Interviewer: We start with a nanobody against thioredoxin from Gammaproteobacteria.

The target is: MTNQVIKLNDQNFESLNKKDAKLVVRLWAEWCAPCQMMSPIYEQVADNLADENIIMGELNIDDFPSVAAKLAVRSIPTVVVFKNGKEINRSVGMMPAPELQALILKD

The starting binder is: EVQLVESGGGLVQPGRSLTLSCAASGSISDSNWMGWYRQAPGKQRELVAAIFGGKTYYADSVKGRFTISRDNAKNSIYLQMNSLRPEDTALYYCARGDSYTSVTIYWGQGTQVTVSS

Backbone model:
């Protein structure tokens, strides 16, 4: 698996969110044009942060709508950042790589 | 209110080219995404190509054959379709979002592209 972007589902989202690492979740769908345009940006950021204690994941909202509902996601793309099982940051919409990195690294 | 009008569809032989046009009413800007979707009979509508600012996206099935472009002065986008195949046969829709999300999508009426020998 290149760049280590993990495909999340309803089972591994819960277990990965319990680890002693930041969990980053990108919510997307195949029909979502801004989501598709964001994919290479997200992969670039995952590569840039590969040496950090950060789990980079993505979740397809059509395949796993219960997780999207649990996170109260109303529009996509959305990035949610978790630390110690708690949401610490969230952003809605496509963004450039520097802004995405800043969102993820913020404490 | 946004209205989208597609044109340029038609019947062509495989290997030929077509250019689709989509004129938008109202102002467009680089902060809006626009794109082309297509729907073949019995299939779900699929995203073909999109443009947002200076960046583009293409579905794998059309990469290298289709090119999307945008003319902000004419409030228009275009789809240059080269090396057309029978599997490209579909009703092609222009689409626009008001933000860089996919919360609200405005659709055109569609223009038919038929590729057959």
């Amino acid at each position: 698996m290149t760049n280590q972007v993990i495909k999340l589902n309803d089972q591994n989202f819960e277990s990965l969110n319990k680890k002693d690492a930041k969990l980053v979740v990108r919510l997307w769908a195949e029909w979502c044009a801004p989501c598709q345009m964001m994919s290479p940006i997200y992969e670039q950021v995952a590569d840039n942060l590969a040496d950090e204690n950060i789990i980079m994941g993505e979740l397809n909202i059509d395949d796993f709508p219960s997780v999207a509902a649990k996170l109260a996601v109303r529009s996509i793309p959305t990035v949610v950042v978790f630390k110690n099982g708690k949401e610490i940051n969230r952003s809605v919409g496509m963004m450039p790589a520097p802004e995405l990195q800043a969102l993820i690294l913020k404490d | 209110e946004v209205q989208l009008v597609e044109s340029g569809g038609g019947l062509v032989q495989p290997g030929r080219s077509l250019t689709l046009s989509c004129a938008a009413s109202g102002s467009i800007s680089d902060s809006n995404w626009m794109g082309w979707y297509r729907q073949a009979p019995g299939k779900q509508r699929e995203l073909v190509a999109a443009i947002f600012g200076g960046k583009t996206y293409y579905a794998d099935s059309v990469k290298g054959r289709f090119t999307i472009s945008r003319d902000n002065a004419k409030n228009s986008i275009y789809l240059q379709m080269n090396s057309l195949r029978p599997e490209d046969t579909a009703l092609y829709y222009c689409a626009r979002g008001d933000s860089y999300t996919s919360v609200t999508i405005y659709w055109g009426q569609g223009t038919q592209v038929t590729v057959s020998s």

How does it sit?

Designer: Every structure and binding outcome here is computed rather than measured. Numbering runs sequentially along each chain, not by an antibody scheme.

The binder covers the target's W31 and C32, the helix that follows, and neighbouring loops. Along that helix, binder W33 in CDR1 rests on A33 and P34, framework L47 on A33 and Q36, and Y57 in CDR2 on Q36. Binder F52 lies against target M37 and M94, while framework Y37 hydrogen bonds to the backbone of target W31. In CDR3, Y100 meets target G93, S102 meets W31 and C32, and V103 meets S75.

Interviewer: So if I introduce S102V into the binder, does binding go down?

Designer: No, it's predicted to go up, and this variant becomes the running best. Valine keeps the serine's contacts with target W31 and C32 and its backbone hydrogen bond to I76, and adds packing against P34 and I76. Binder L47 also reaches target W31. A nonpolar side chain probably suits these greasy surroundings better than a hydroxyl.

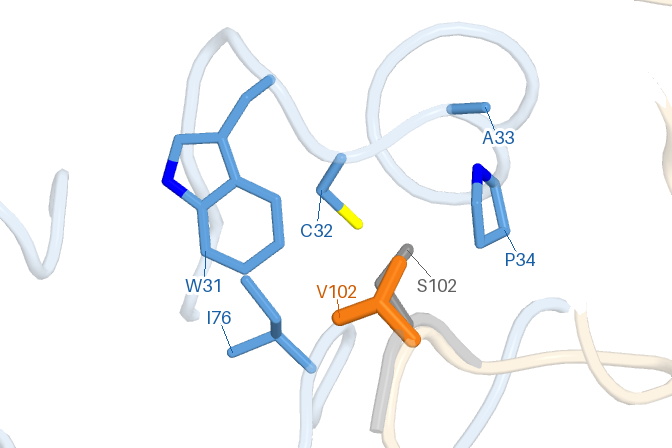
S102V beside target W31, C32, P34 and I76, with the old side chain gray, the new one orange and target residues blue. In every panel, a dashed line is a polar contact in that particular model; the text counts only contacts that most of the models share.

Interviewer: Is binding preserved in the Y57L variant?

Designer: No, predicted binding falls sharply, so tyrosine stays. Y57 lies against target Q36, but with leucine the binder has no reliable placement. The broad aromatic ring may matter, though there are no new contacts to compare.

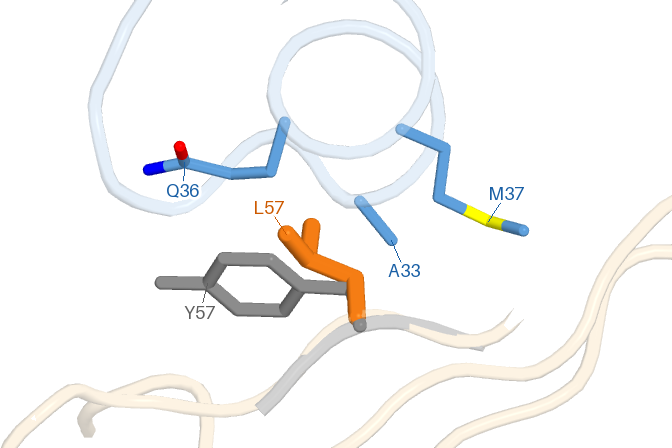
Y57L laid onto the earlier design's pose, near target A33, Q36 and M37.

Interviewer: Is the K55Y variant stronger or weaker than the running best?

Designer: Stronger, by prediction, and it's carried forward. The CDR2 lysine only grazes target M37, whereas tyrosine settles against M37, I41 and M94. Binder A50 gains contact with M37 too. The ring seems to cover a hydrophobic patch that a flexible, charged side chain leaves largely unused.

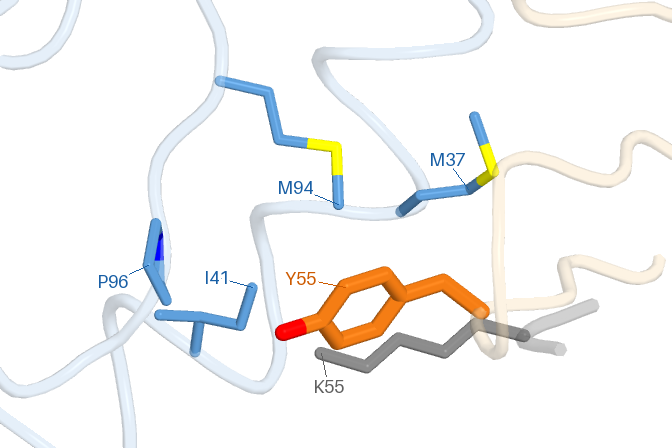
K55Y with target M37, I41, M94 and P96.

Interviewer: Does Y57R together with V103I favour binding or disfavour it?

Designer: It heavily disfavours predicted binding, and neither mutation is kept. Beforehand, binder Y57 rests on target Q36 and V103 just brushes S75. Afterwards the complex is too uncertain to read, and this pair alone can't tell us which mutation is responsible.

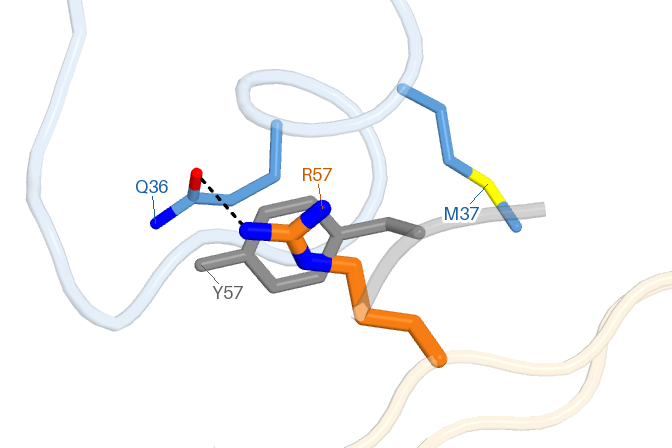
Y57R with target Q36 and M37.

Interviewer: If I introduce F52L and V102A, does binding go down?

Designer: No, it's expected to rise, and both enter the running best. Leucine at binder position 52 keeps target M37 but gives up M94. Alanine at 102 stops packing on target I76, yet retains that backbone hydrogen bond and its contacts with W31, C32 and P34. Meanwhile, binder V103 settles onto target S75, and binder I105 onto W31. Smaller side chains may let CDR3 seat more closely, but neither mutation can take the credit alone.

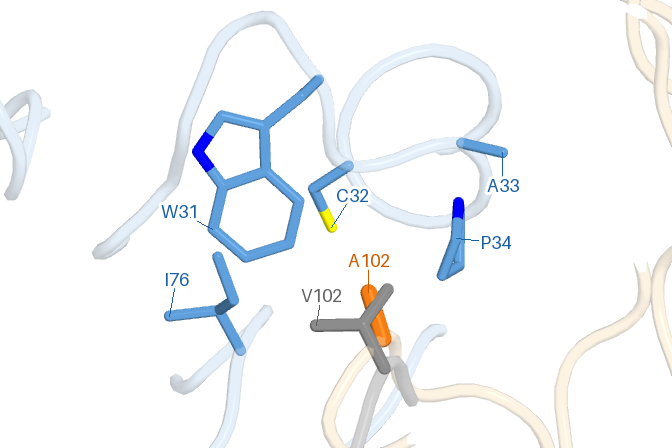
V102A with target W31, C32, A33, P34 and I76.

Interviewer: Is binding preserved with W33M and Y57H?

Designer: No, it's reduced in the prediction, so both are set aside. Methionine keeps the tryptophan's contacts with target A33 and P34, histidine keeps Q36, and both add M37. Binder A102 also picks up target I76. However, binder L47 loses Q36, and A50 and Y55 both lose M37. The new contacts may come at the expense of better ones along the helix, though the two mutations' effects can't be separated.

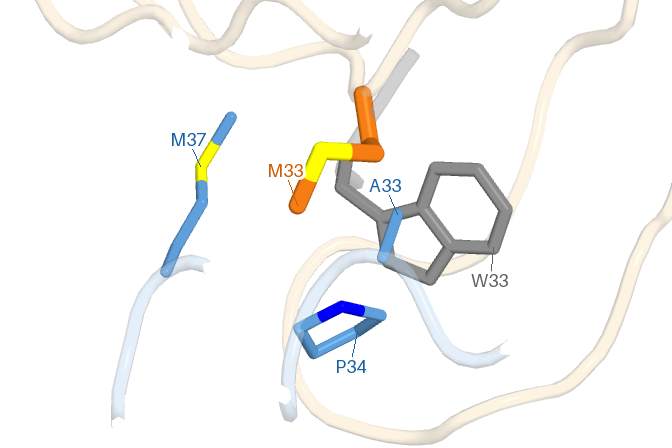
W33M with target A33, P34 and M37.

Interviewer: Is T56I a stronger or weaker binder than the running best?

Designer: Neither, it's predicted to be about on par, and threonine stays. This CDR2 residue only skims target M37. Isoleucine makes no consistent target contact, and binder A50 loses its contact with M37 at no evident cost.

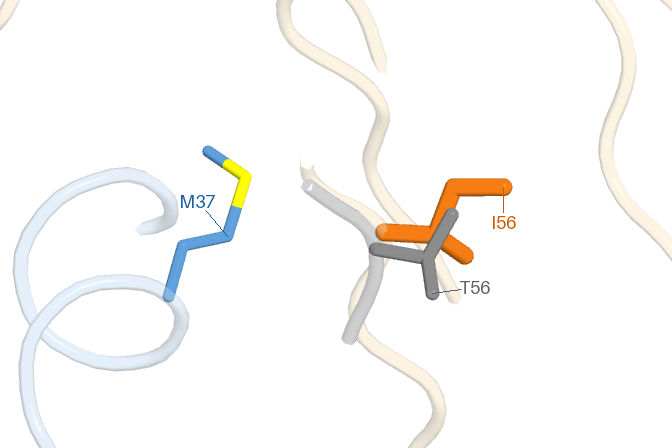
T56I with target M37.

Interviewer: Does T56V favour binding or disfavour it?

Designer: Neither, it seems from the prediction, so the running best stands. Valine resembles threonine in shape and grazes target M37 just as lightly. Both substitutions suggest that this side chain contributes little to the interface.

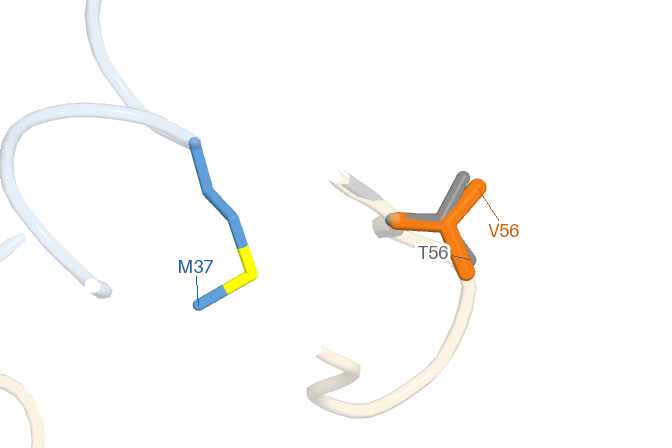
T56V with target M37.

Interviewer: If I introduce I51V and T101P, does binding go down?

Designer: Yes, computed binding drops steeply, and the pair is discarded. Binder position 51 in CDR2 hardly reaches target M37 with either residue. In CDR3, T101 lightly touches target P34, S75, I76, P77, V92 and G93, while proline brushes only S75 and V92. Its neighbours suffer too: Y100 loses a backbone hydrogen bond it makes to target M94 in the running best, and A102 loses W31 and C32. Proline's constrained backbone may distort the loop, although I51V could contribute.

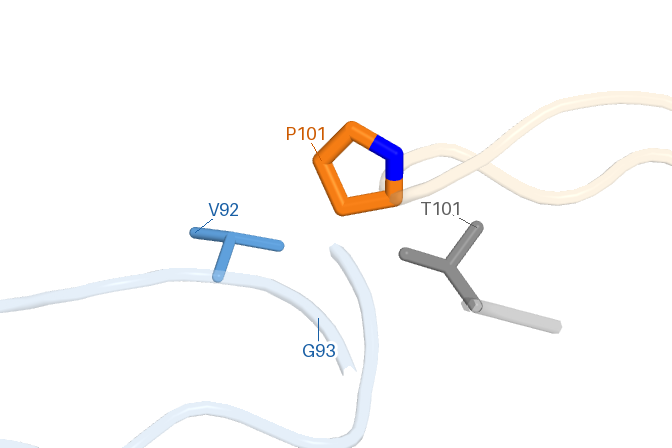
T101P near target V92 and G93, with the old binder laid onto the new pose.

Interviewer: Is binding preserved in the T101Y variant?

Designer: No, it's predicted to weaken, so T101 remains. Tyrosine trades the threonine's scattered light contacts for packing on target V92 alone. A compact residue may simply fit better between these target loops than a large ring.

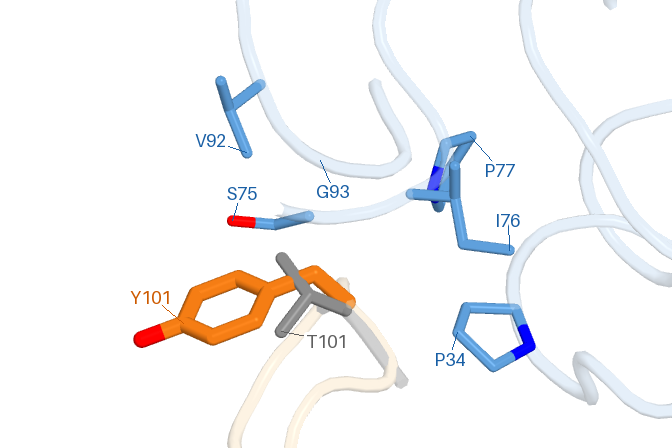
T101Y with target P34, S75, I76, P77, V92 and G93.

Interviewer: Is a variant with Y55K and V103I stronger or weaker?

Designer: Weaker, as modelled, and neither is adopted. Restoring lysine replaces the tyrosine's packing on target M37, I41 and M94 with glancing touches on M37 and I41, and binder A50 loses M37. Isoleucine at 103 meets target S75 as valine does. Given the earlier result for K55Y alone, losing the ring is the likelier cause.

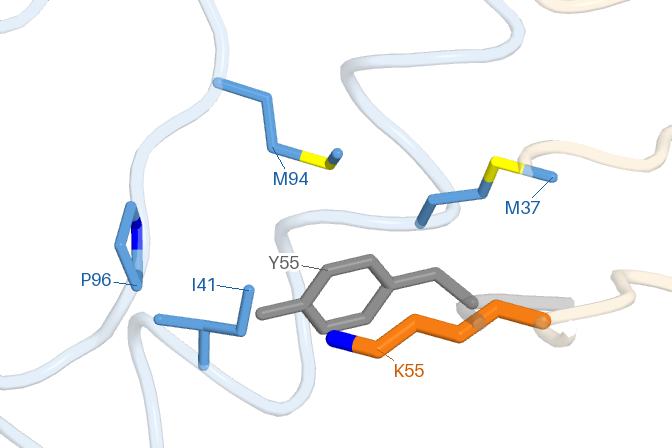
Y55K with target M37, I41, M94 and P96.

Interviewer: Does V103E favour binding or disfavour it?

Designer: It favours predicted binding and joins the running best. Both valine and glutamate lie against target S75, so the contacts don't explain the gain. A negative charge might suit the nearby target R74, but that is conjecture, with no salt bridge identified.

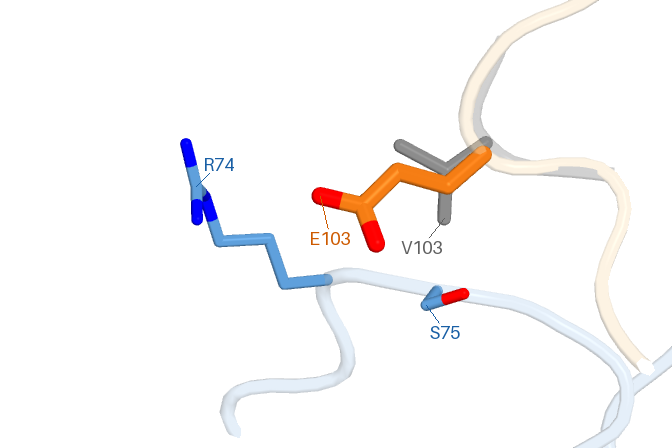
V103E with target R74 and S75.

Interviewer: If I introduce A50W, does binding go down?

Designer: Yes, the predicted drop is large, and alanine stays. Its methyl group in CDR2 sits against target M37, while the tryptophan variant has no dependable binding arrangement. There is probably too little room for so bulky a side chain.

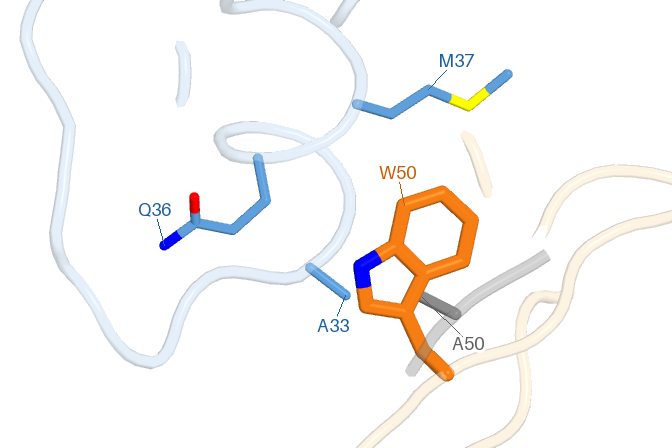
A50W with target A33, Q36 and M37.

Interviewer: Is binding preserved in the Y100F variant?

Designer: Yes, essentially preserved in the prediction, so the running best keeps tyrosine. Either residue lies on target G93 and M94 and forms the backbone hydrogen bond with M94. The tyrosine hydroxyl appears dispensable.

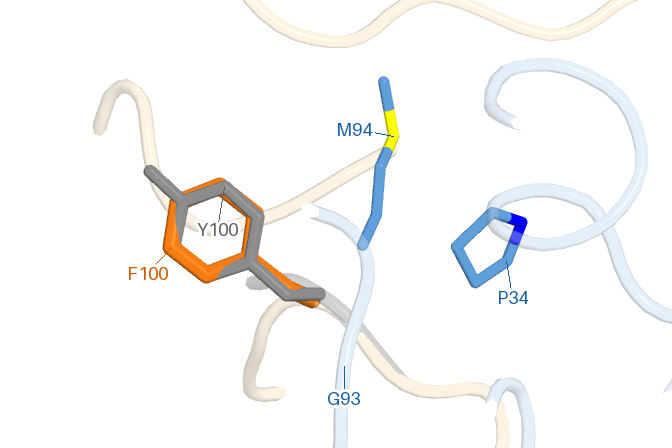
Y100F with target P34, G93 and M94.

Interviewer: Is Y55L with E103G stronger or weaker than the running best?

Designer: It's expected to be weaker, and neither mutation is retained. Leucine holds on to target M94 but lacks the tyrosine's contacts with M37 and I41. Glycine, having no side chain, gives up the glutamate's contact with target S75. Either loss could matter, or both.

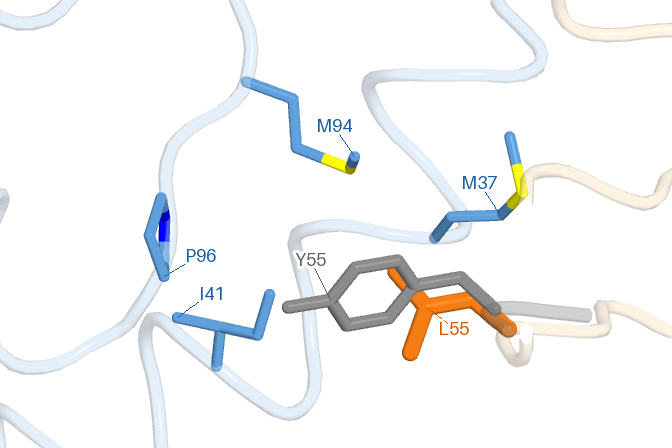
Y55L with target M37, I41, M94 and P96.

Interviewer: Does Y57R by itself favour binding or disfavour it?

Designer: It strongly disfavours computed binding, so Y57 stays. Arginine still lies against target Q36, and adds a hydrogen bond to its backbone and contact with M37, while binder Y55 loses M37. Those changes hardly explain so large a drop. Still, Y57R could be enough to account for the earlier result with V103I.

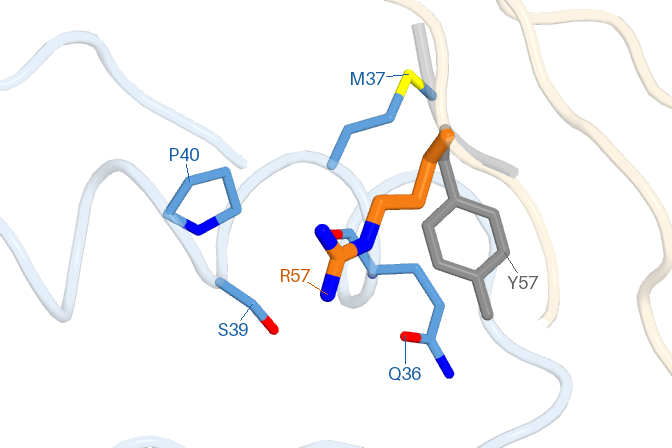
Y57R with target Q36, M37, S39 and P40.

Interviewer: Which variant ranks highest overall?

Designer: The one carrying F52L, K55Y, S102A and V103E relative to the start. Its predicted binding is far better, and its interface is modelled with confidence.

Its sequence is: EVQLVESGGGLVQPGRSLTLSCAASGSISDSNWMGWYRQAPGKQRELVAAILGGYTYYADSVKGRFTISRDNAKNSIYLQMNSLRPEDTALYYCARGDSYTAETIYWGQGTQVTVSS

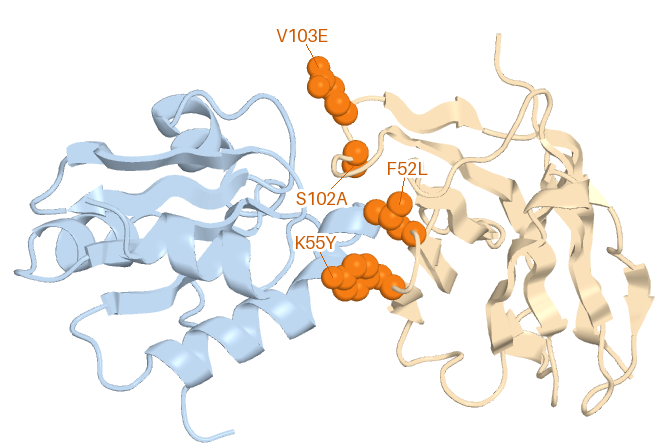
The whole final complex, with the target pale blue, the binder pale orange and side chains that differ from the start as orange spheres.

Interviewer: What does this target want from a binder?

Designer: The predictions favour covering the target's hydrophobic M37, I41 and M94 with a tyrosine at binder position 55, supported by a small alanine at 50 and leucine at 52. They also favour tyrosine at 57 against target Q36, since every variant replacing it fares worse. Binder W33, Y37, L47 and I105 complete the contacts around target W31 and the helix, though none is varied alone.

In CDR3, the favoured arrangement has backbone hydrogen bonds from 100 to target M94 and from 102 to target I76. Tyrosine or phenylalanine serves at 100, threonine at 101, a small nonpolar residue at 102, and glutamate at 103. The advantage of L52 and A102 is seen only as a pair, and position 56 tolerates valine or isoleucine without benefit.

The predictions argue against great bulk at 50, leucine or arginine at 57, losing the ring at 55, and tyrosine or probably proline at 101. They also warn against judging a mutation by its own new contacts without checking what its neighbours lose.